# Side-chain recognition between a minibinder and an immunity repressor

The target is an immunity repressor, or possibly one domain of it. Its binding site is largely helical and rich in lysine and arginine, with polar side chains and a few nonpolar patches among the positive charges.

Target sequence: MPVISGLTDALLVKSFHRGLTDKAIAEEFGISVQAVSKRRMKLGLVRKPISRKVNEGLAARWSIWAPKEGTGHHNAYSAKALKVWLRMRLGDATLSAEQKNLALQWEGRLRDRETVLCYDPNRSEGWYYRPRTERDGRLVIDWPGDLPFPSEEFKRALELPPA

Starting binder, a minibinder of 63 residues: NREVRRELRRMYARALAEGLDDDDAWDDVLYLLPDYSKATGYDIDYIADVAYEMKDEFYAARR

The binder initially lays its third helix against the target's Gln34, Ser37, Lys38, Met41 and Lys42. Its second helix runs from the target's Met41 past the Val46–Pro49 loop to Ser51, Arg52 and Arg87, while the end of its first helix and the adjoining loop reach Arg52, Asn55 and Lys83.

All structures and binding effects here are model predictions, and experiments might show otherwise. Every substitution is made in the binder, and each variant is compared with the reference, the best design up to that point.

## Leu30 to Gly

Replacing Leu30 with glycine gives a poorer predicted binder. The leucine, in the second helix, rests against the target's Met41, which glycine hardly reaches. Lost nonpolar contact and glycine's low helix propensity probably both contribute, and a new contact between binder Leu20 and target Ser51 does not compensate.

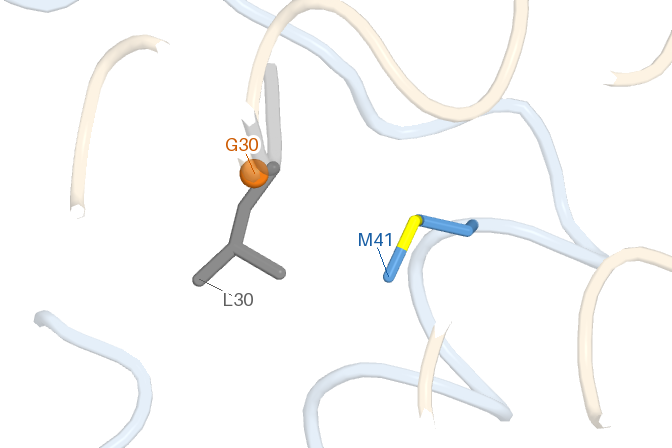
Leu30 to Gly beside target Met41, with the old side chain in gray, the new one in orange and target residues in blue. In every panel, a dashed line is a polar contact in that particular model; the text counts only contacts that most of the models share.

## Tyr52 to Asn

With asparagine in place of Tyr52, predicted affinity falls sharply. This third-helix tyrosine lies against the target's Gln34 and Ser37 and hydrogen-bonds to the serine. Asparagine can form hydrogen bonds but presumably lacks the reach and broad surface of the ring. The variant cannot be placed reliably on the target, so its contacts are unknown.

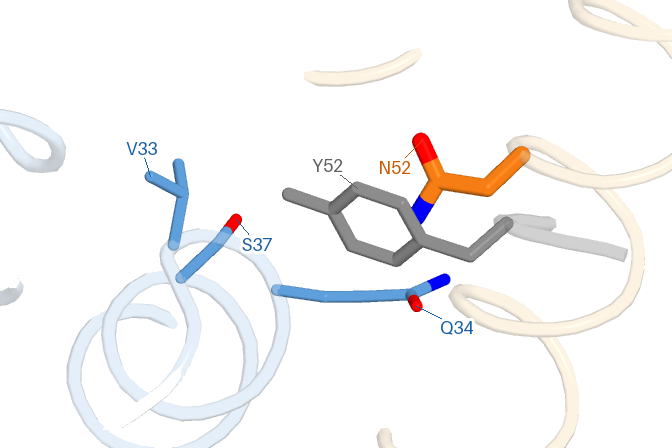
Tyr52 to Asn, shown with target Val33, Gln34 and Ser37.

## Asp49 to Tyr

Changing Asp49 to tyrosine is predicted to be strongly deleterious. From the third helix, the aspartate forms a salt bridge with target Lys38 and a hydrogen bond with target Gln34. Tyrosine removes the charge and adds bulk, either of which could explain why no dependable binding arrangement emerges.

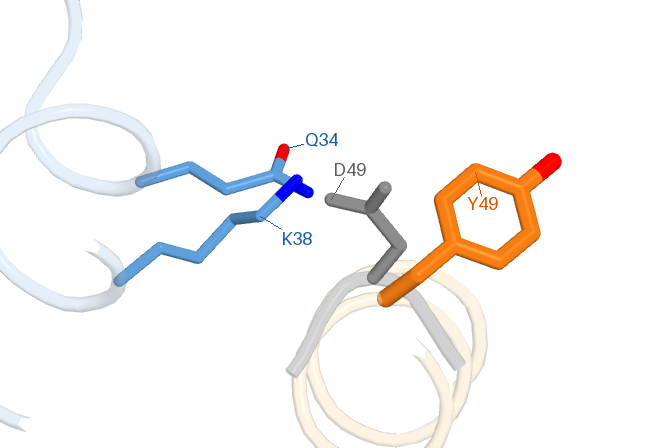
Asp49 to Tyr, shown with target Gln34 and Lys38.

## Tyr52 to Gln

Glutamine at position 52 makes the modelled interaction much weaker. Although longer than asparagine, it too leaves the binder's placement uncertain. The two amides together suggest that polarity is insufficient here, and that the target's Gln34 and Ser37 suit a ring that covers them while presenting a hydroxyl.

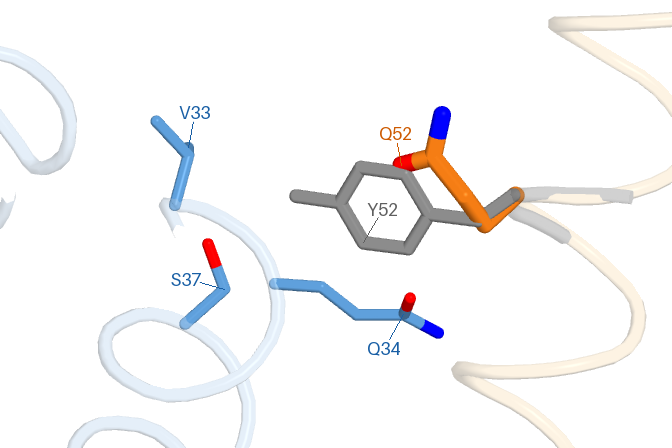
Tyr52 to Gln, shown with target Val33, Gln34 and Ser37.

## Asp28 to Ala

Substituting alanine for Asp28 yields a far poorer predicted binder. The second helix loses its salt bridge to target Arg52, which alanine only grazes. Binder Glu18 also loses its salt bridge to that arginine, and binder Leu20 its contact with it. The aspartate therefore seems to hold Arg52 where other binder residues can engage it.

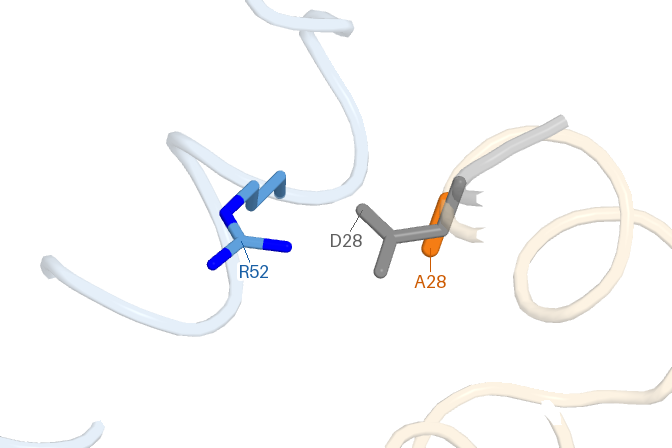
Asp28 to Ala, shown with target Arg52.

## Asp24 to Ala

When Asp24 becomes alanine, predicted affinity rises. The aspartate, in the second helix, touches target Ser51 and pairs with target Arg87, whereas alanine has little contact with either. Binder Asp21 takes over the salt bridge to Arg87, although binder Leu20 loses contact with target Arg52.

A salt bridge is evidently dispensable when a neighbor can supply it. Alanine may also favor the helix and ease repulsion in this very acidic stretch. Ala24 enters the reference.

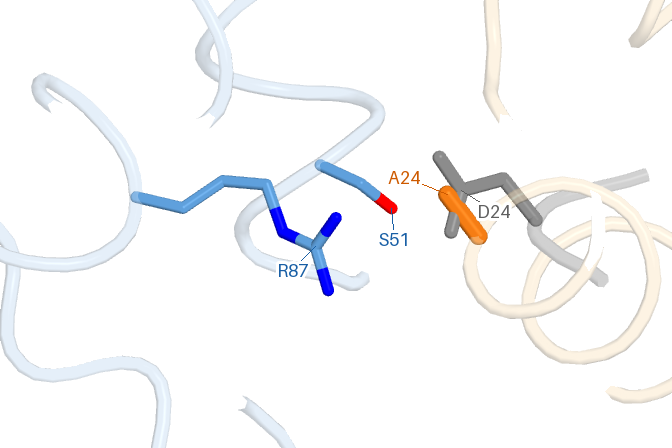
Asp24 to Ala, shown with target Ser51 and Arg87.

## Asp45 to Glu

Lengthening Asp45 to glutamate is predicted to be neutral. Either acid, projecting from the third helix, lies against the target's Lys38 and Lys42 and forms a salt bridge with Lys42. The flexible lysines probably absorb the extra methylene. The reference keeps aspartate.

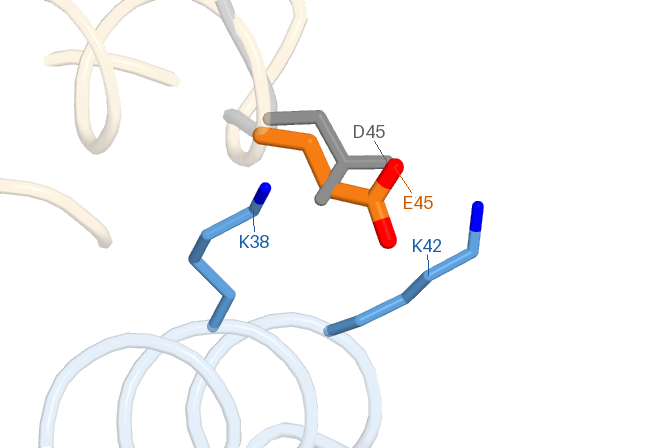
Asp45 to Glu, shown with target Lys38 and Lys42.

## Tyr31 to Asp and Asp45 to Trp

Combining Tyr31 to Asp with Asp45 to Trp greatly weakens the modelled interaction, and the variant has no trustworthy placement. In the reference, Tyr31 of the second helix spreads over the target's Val46, Arg47, Lys48, Pro49 and Arg52, a surface that a small aspartate could hardly cover. Tryptophan at 45, meanwhile, cannot form the salt bridge to target Lys42. Either change, or both, could be responsible.

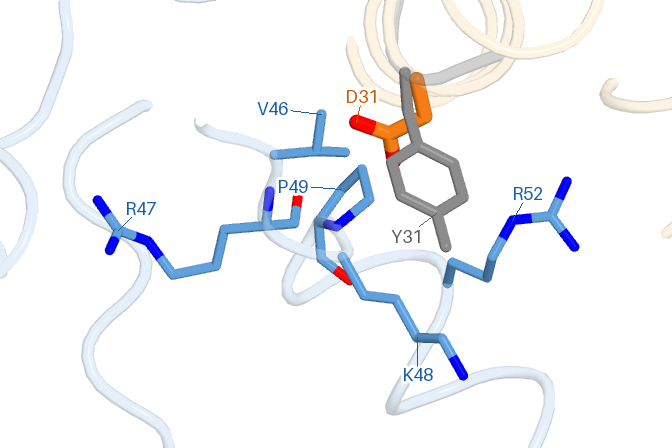
Tyr31 to Asp, with the variant laid onto the reference's pose, shown with target Val46, Arg47, Lys48, Pro49 and Arg52.

## Asp27 to Gly

Glycine in place of Asp27 leaves predicted affinity essentially unchanged. This second-helix aspartate only brushes the target's Pro49 and Thr94, and glycine stays marginally near Pro49, so there is apparently little to lose. A backbone hydrogen bond appears between binder Ala17 and target His74, but the variant is not adopted.

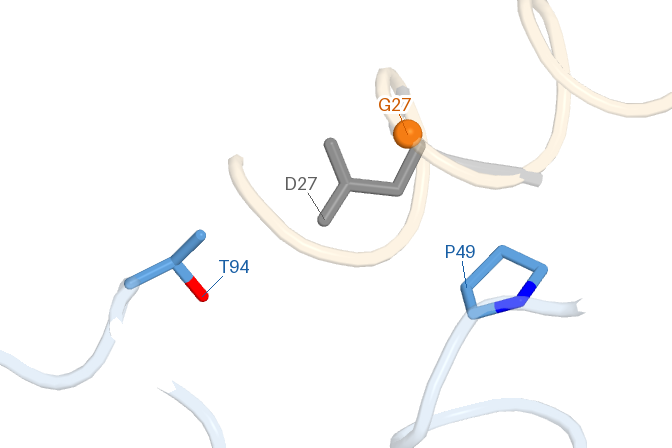
Asp27 to Gly, shown with target Pro49 and Thr94.

## Leu20 to Phe

Exchanging Leu20 for phenylalanine strengthens the modelled interaction. In the loop between the first two helices, leucine contacts the target's Ser51 and Asn55. Phenylalanine keeps both and restores the contact with target Arg52 that disappeared with Asp24 to Ala. The larger ring plausibly fills the space better, and aromatic faces are good partners for arginine. Phe20 is carried forward.

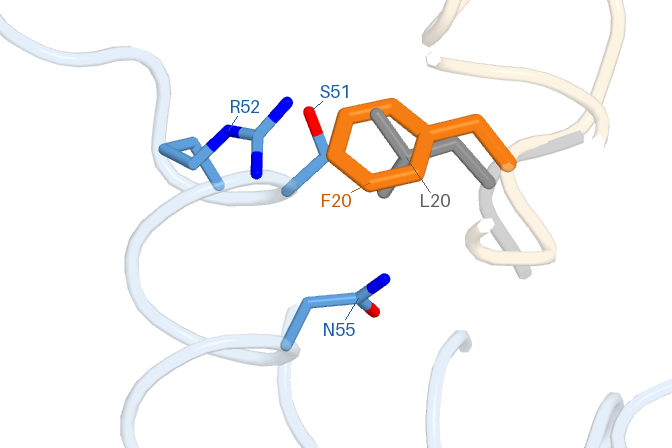
Leu20 to Phe, shown with target Ser51, Arg52 and Asn55.

## Asp27 to Gln

The Asp27 to Gln variant is about level with the reference by the computed score. Glutamine makes a hydrogen bond to target Thr94, which the aspartate scarcely touches. Such a peripheral bond may do little more than replace one to water, and Asp27 stays.

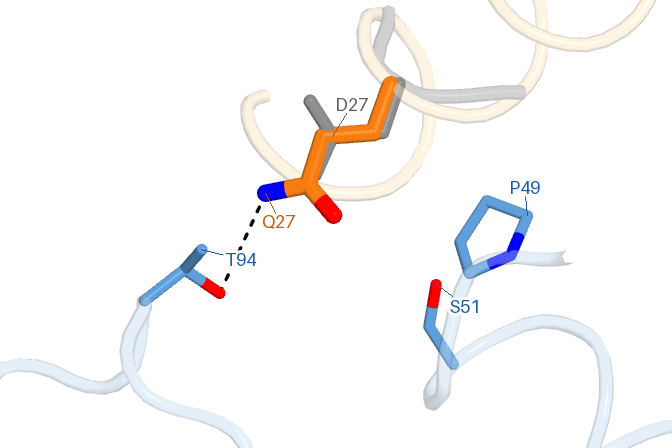
Asp27 to Gln, shown with target Pro49, Ser51 and Thr94.

## Asp45 to Glu and Ala48 to Val

Together, Asp45 to Glu and Ala48 to Val give a better predicted binder. Glutamate preserves the contacts with the target's lysines. One turn along the third helix, alanine touches only target Lys38, while valine also reaches target Met41. Binder Asp49 now lies against Lys38 as well as pairing with its charge, and binder Leu33 loses contact with Met41.

Since Glu45 alone was neutral in an earlier reference, the valine's added nonpolar surface is the likelier cause, although valine is not tested alone. Both substitutions join the reference.

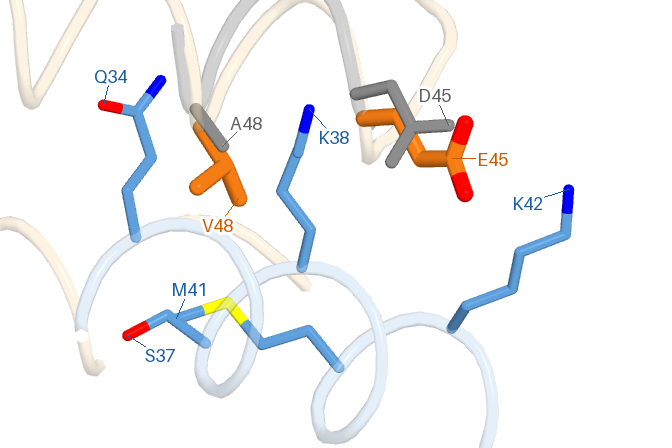
Asp45 to Glu and Ala48 to Val, shown with target Gln34, Ser37, Lys38, Met41 and Lys42.

## Ala17 to Gly and Tyr46 to Glu

Pairing Ala17 to Gly with Tyr46 to Glu has little effect on predicted affinity. Ala17, near the end of the first helix, makes a backbone hydrogen bond to target His74. Glycine loses it and only skims the target's Trp65, Ala66, Pro67 and His74. Neither residue at position 46, in the third helix, engages the target steadily. The pair is not retained.

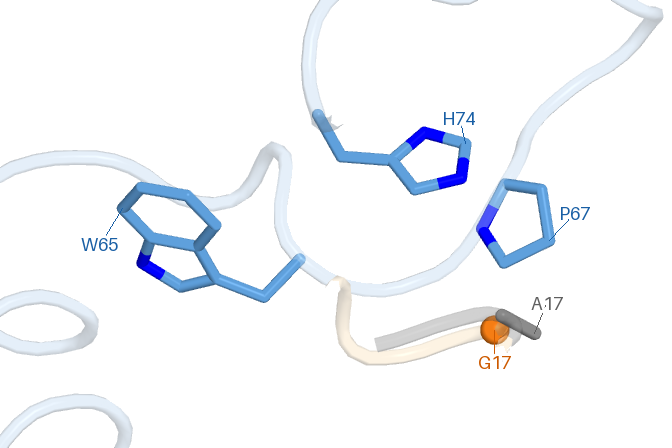
Ala17 to Gly, shown with target Trp65, Pro67 and His74.

## Ala17 to Asn and Val48 to Pro

The variant carrying Ala17 to Asn and Val48 to Pro is inferior by the computed score. Asparagine loses the backbone bond to target His74. Proline still touches the target's Lys38 and Met41, but binder Glu45 loses contact with Lys38. New contacts, from binder Asp23 to target Arg87 and binder Leu33 to Met41, do not make up the difference. Proline lacks the amide hydrogen that a helix needs and may distort the third helix, but the two effects cannot be separated.

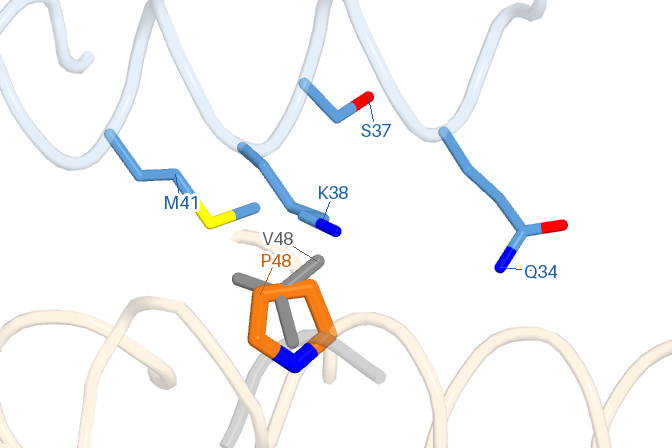
Val48 to Pro, shown with target Gln34, Ser37, Lys38 and Met41.

## Ala17 to Leu and Pro34 to Asn

Ala17 to Leu together with Pro34 to Asn is predicted to be roughly neutral. Leucine gives up the bond to target His74. In the second helix, Pro34 touches the target's Met41 and Val46, and asparagine keeps only Val46.

Binder Leu30 also leaves Met41, and binder Glu18 trades its salt bridge with target Arg52 for a backbone bond to target Lys83. Binder Asp27 and Tyr31 gain contacts with target Pro49 and Arg52, respectively. Gains and losses may cancel, and the reference stands.

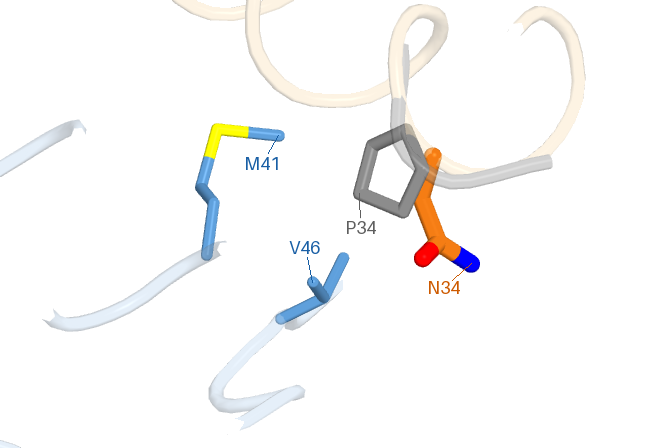
Pro34 to Asn, shown with target Met41 and Val46.

## Ala17 to Gly

On its own, Ala17 to Gly leaves the modelled interaction about as strong as before. The bond to target His74 again disappears, while binder Glu18 comes to rest against target Trp65. That bond appears to matter little, and the similar result with Glu46 present suggests that position 46 is also tolerant. Alanine remains.

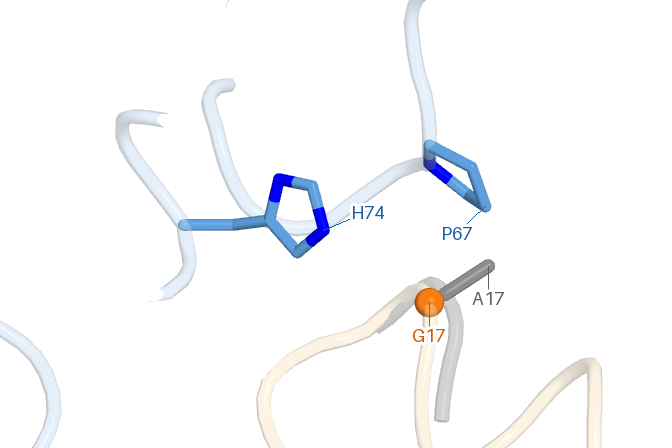
Ala17 to Gly, shown with target Pro67 and His74.

## Asp23 to Glu

Predicted affinity holds steady when Asp23 becomes glutamate. Neither acid has a lasting target contact from this position in the second helix. The backbone bond to target Lys83 merely passes from binder Gly19 to Glu18, and the substitution is not kept.

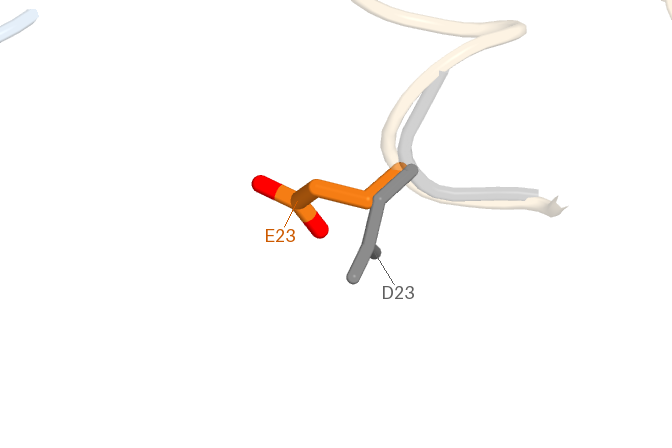
Asp23 to Glu, with no target residue close enough to draw.

## Leu16 to Asn and Asp27 to Asn

Asparagines at both Leu16 and Asp27 make an equivalent predicted binder. The first-helix leucine has only a glancing contact with target His74, and its replacement has no steady one. Asn27 remains at the fringe of the target's Pro49 and Thr94, and the bond to target Lys83 again shifts from binder Gly19 to Glu18. As with glycine and glutamine, position 27 seems not to need its charge. The reference is unchanged.

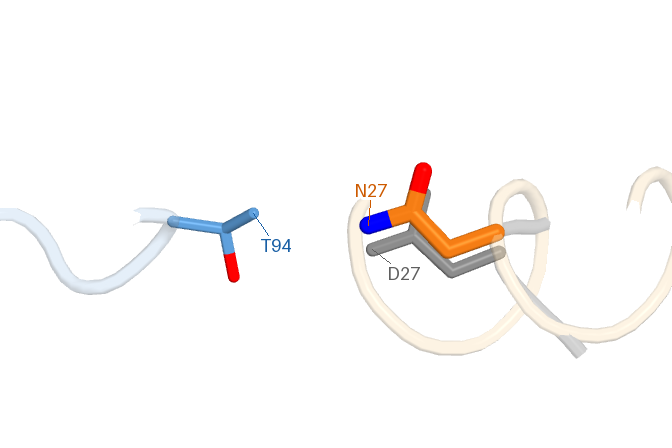
Asp27 to Asn, shown with target Thr94.

## Asp22 to Pro and Tyr42 to Phe

Introducing Asp22 to Pro and Tyr42 to Phe makes no clear difference to predicted affinity. Neither position contacts the target consistently, before or after, although binder Asp27 settles against target Pro49. Position 42 lies in a loop and position 22 at the start of the second helix, where proline is usually tolerated. Neither substitution is adopted.

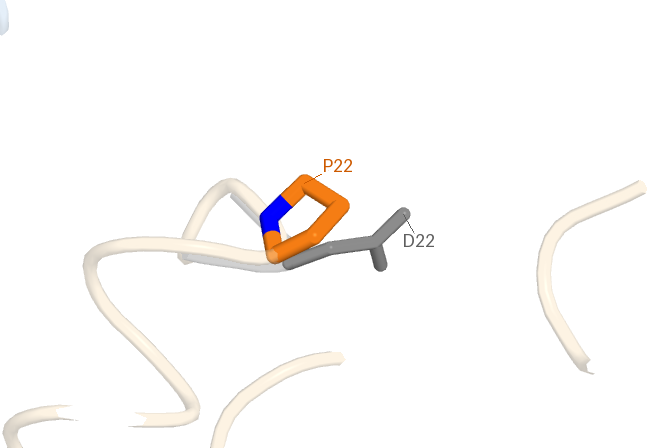
Asp22 to Pro, with no target residue close enough to draw.

## The resulting design

The best design overall carries Leu20 to Phe, Asp24 to Ala, Asp45 to Glu and Ala48 to Val. It is a far better predicted binder than the starting design, and its interface is modelled with confidence.

Final binder: NREVRRELRRMYARALAEGFDDDAAWDDVLYLLPDYSKATGYDIEYIVDVAYEMKDEFYAARR

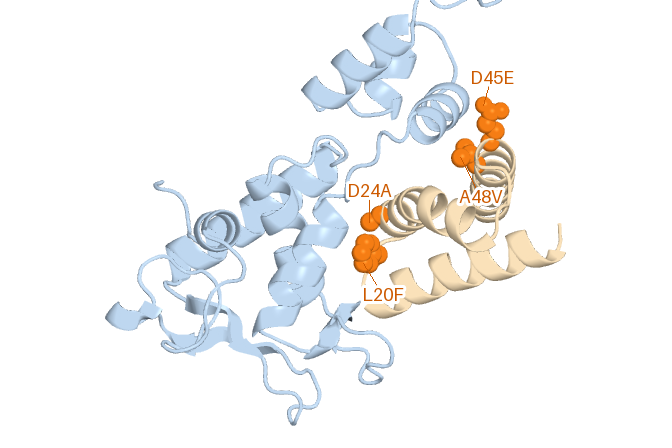
The final complex, with the target in pale blue, the binder in pale orange and side chains that differ from the start as orange spheres.

## What the target asks of a binder

The predictions favor acids placed against particular positive charges: binder Asp28 at target Arg52, Asp49 at Lys38, and either aspartate or glutamate at position 45 facing Lys42. Binder Asp21 can serve target Arg87, with alanine preferred at 24.

They also favor aromatic rings over broad surfaces: binder Tyr52 at the target's Gln34 and Ser37, Phe20 at Ser51, Arg52 and Asn55, and probably Tyr31 along the Val46–Pro49 loop. Around target Met41, they favor nonpolar side chains such as binder Leu30 and, by inference, Val48.

The changes to avoid, on these predictions, are an amide at binder position 52, alanine at 28, tyrosine at 49 and glycine at 30. Asp31, Trp45 and Pro48 are suspect, although each appears only alongside another substitution. Peripheral positions such as 17, 23 and 27 accept some variation but offer no clear predicted gain, even when a new hydrogen bond forms.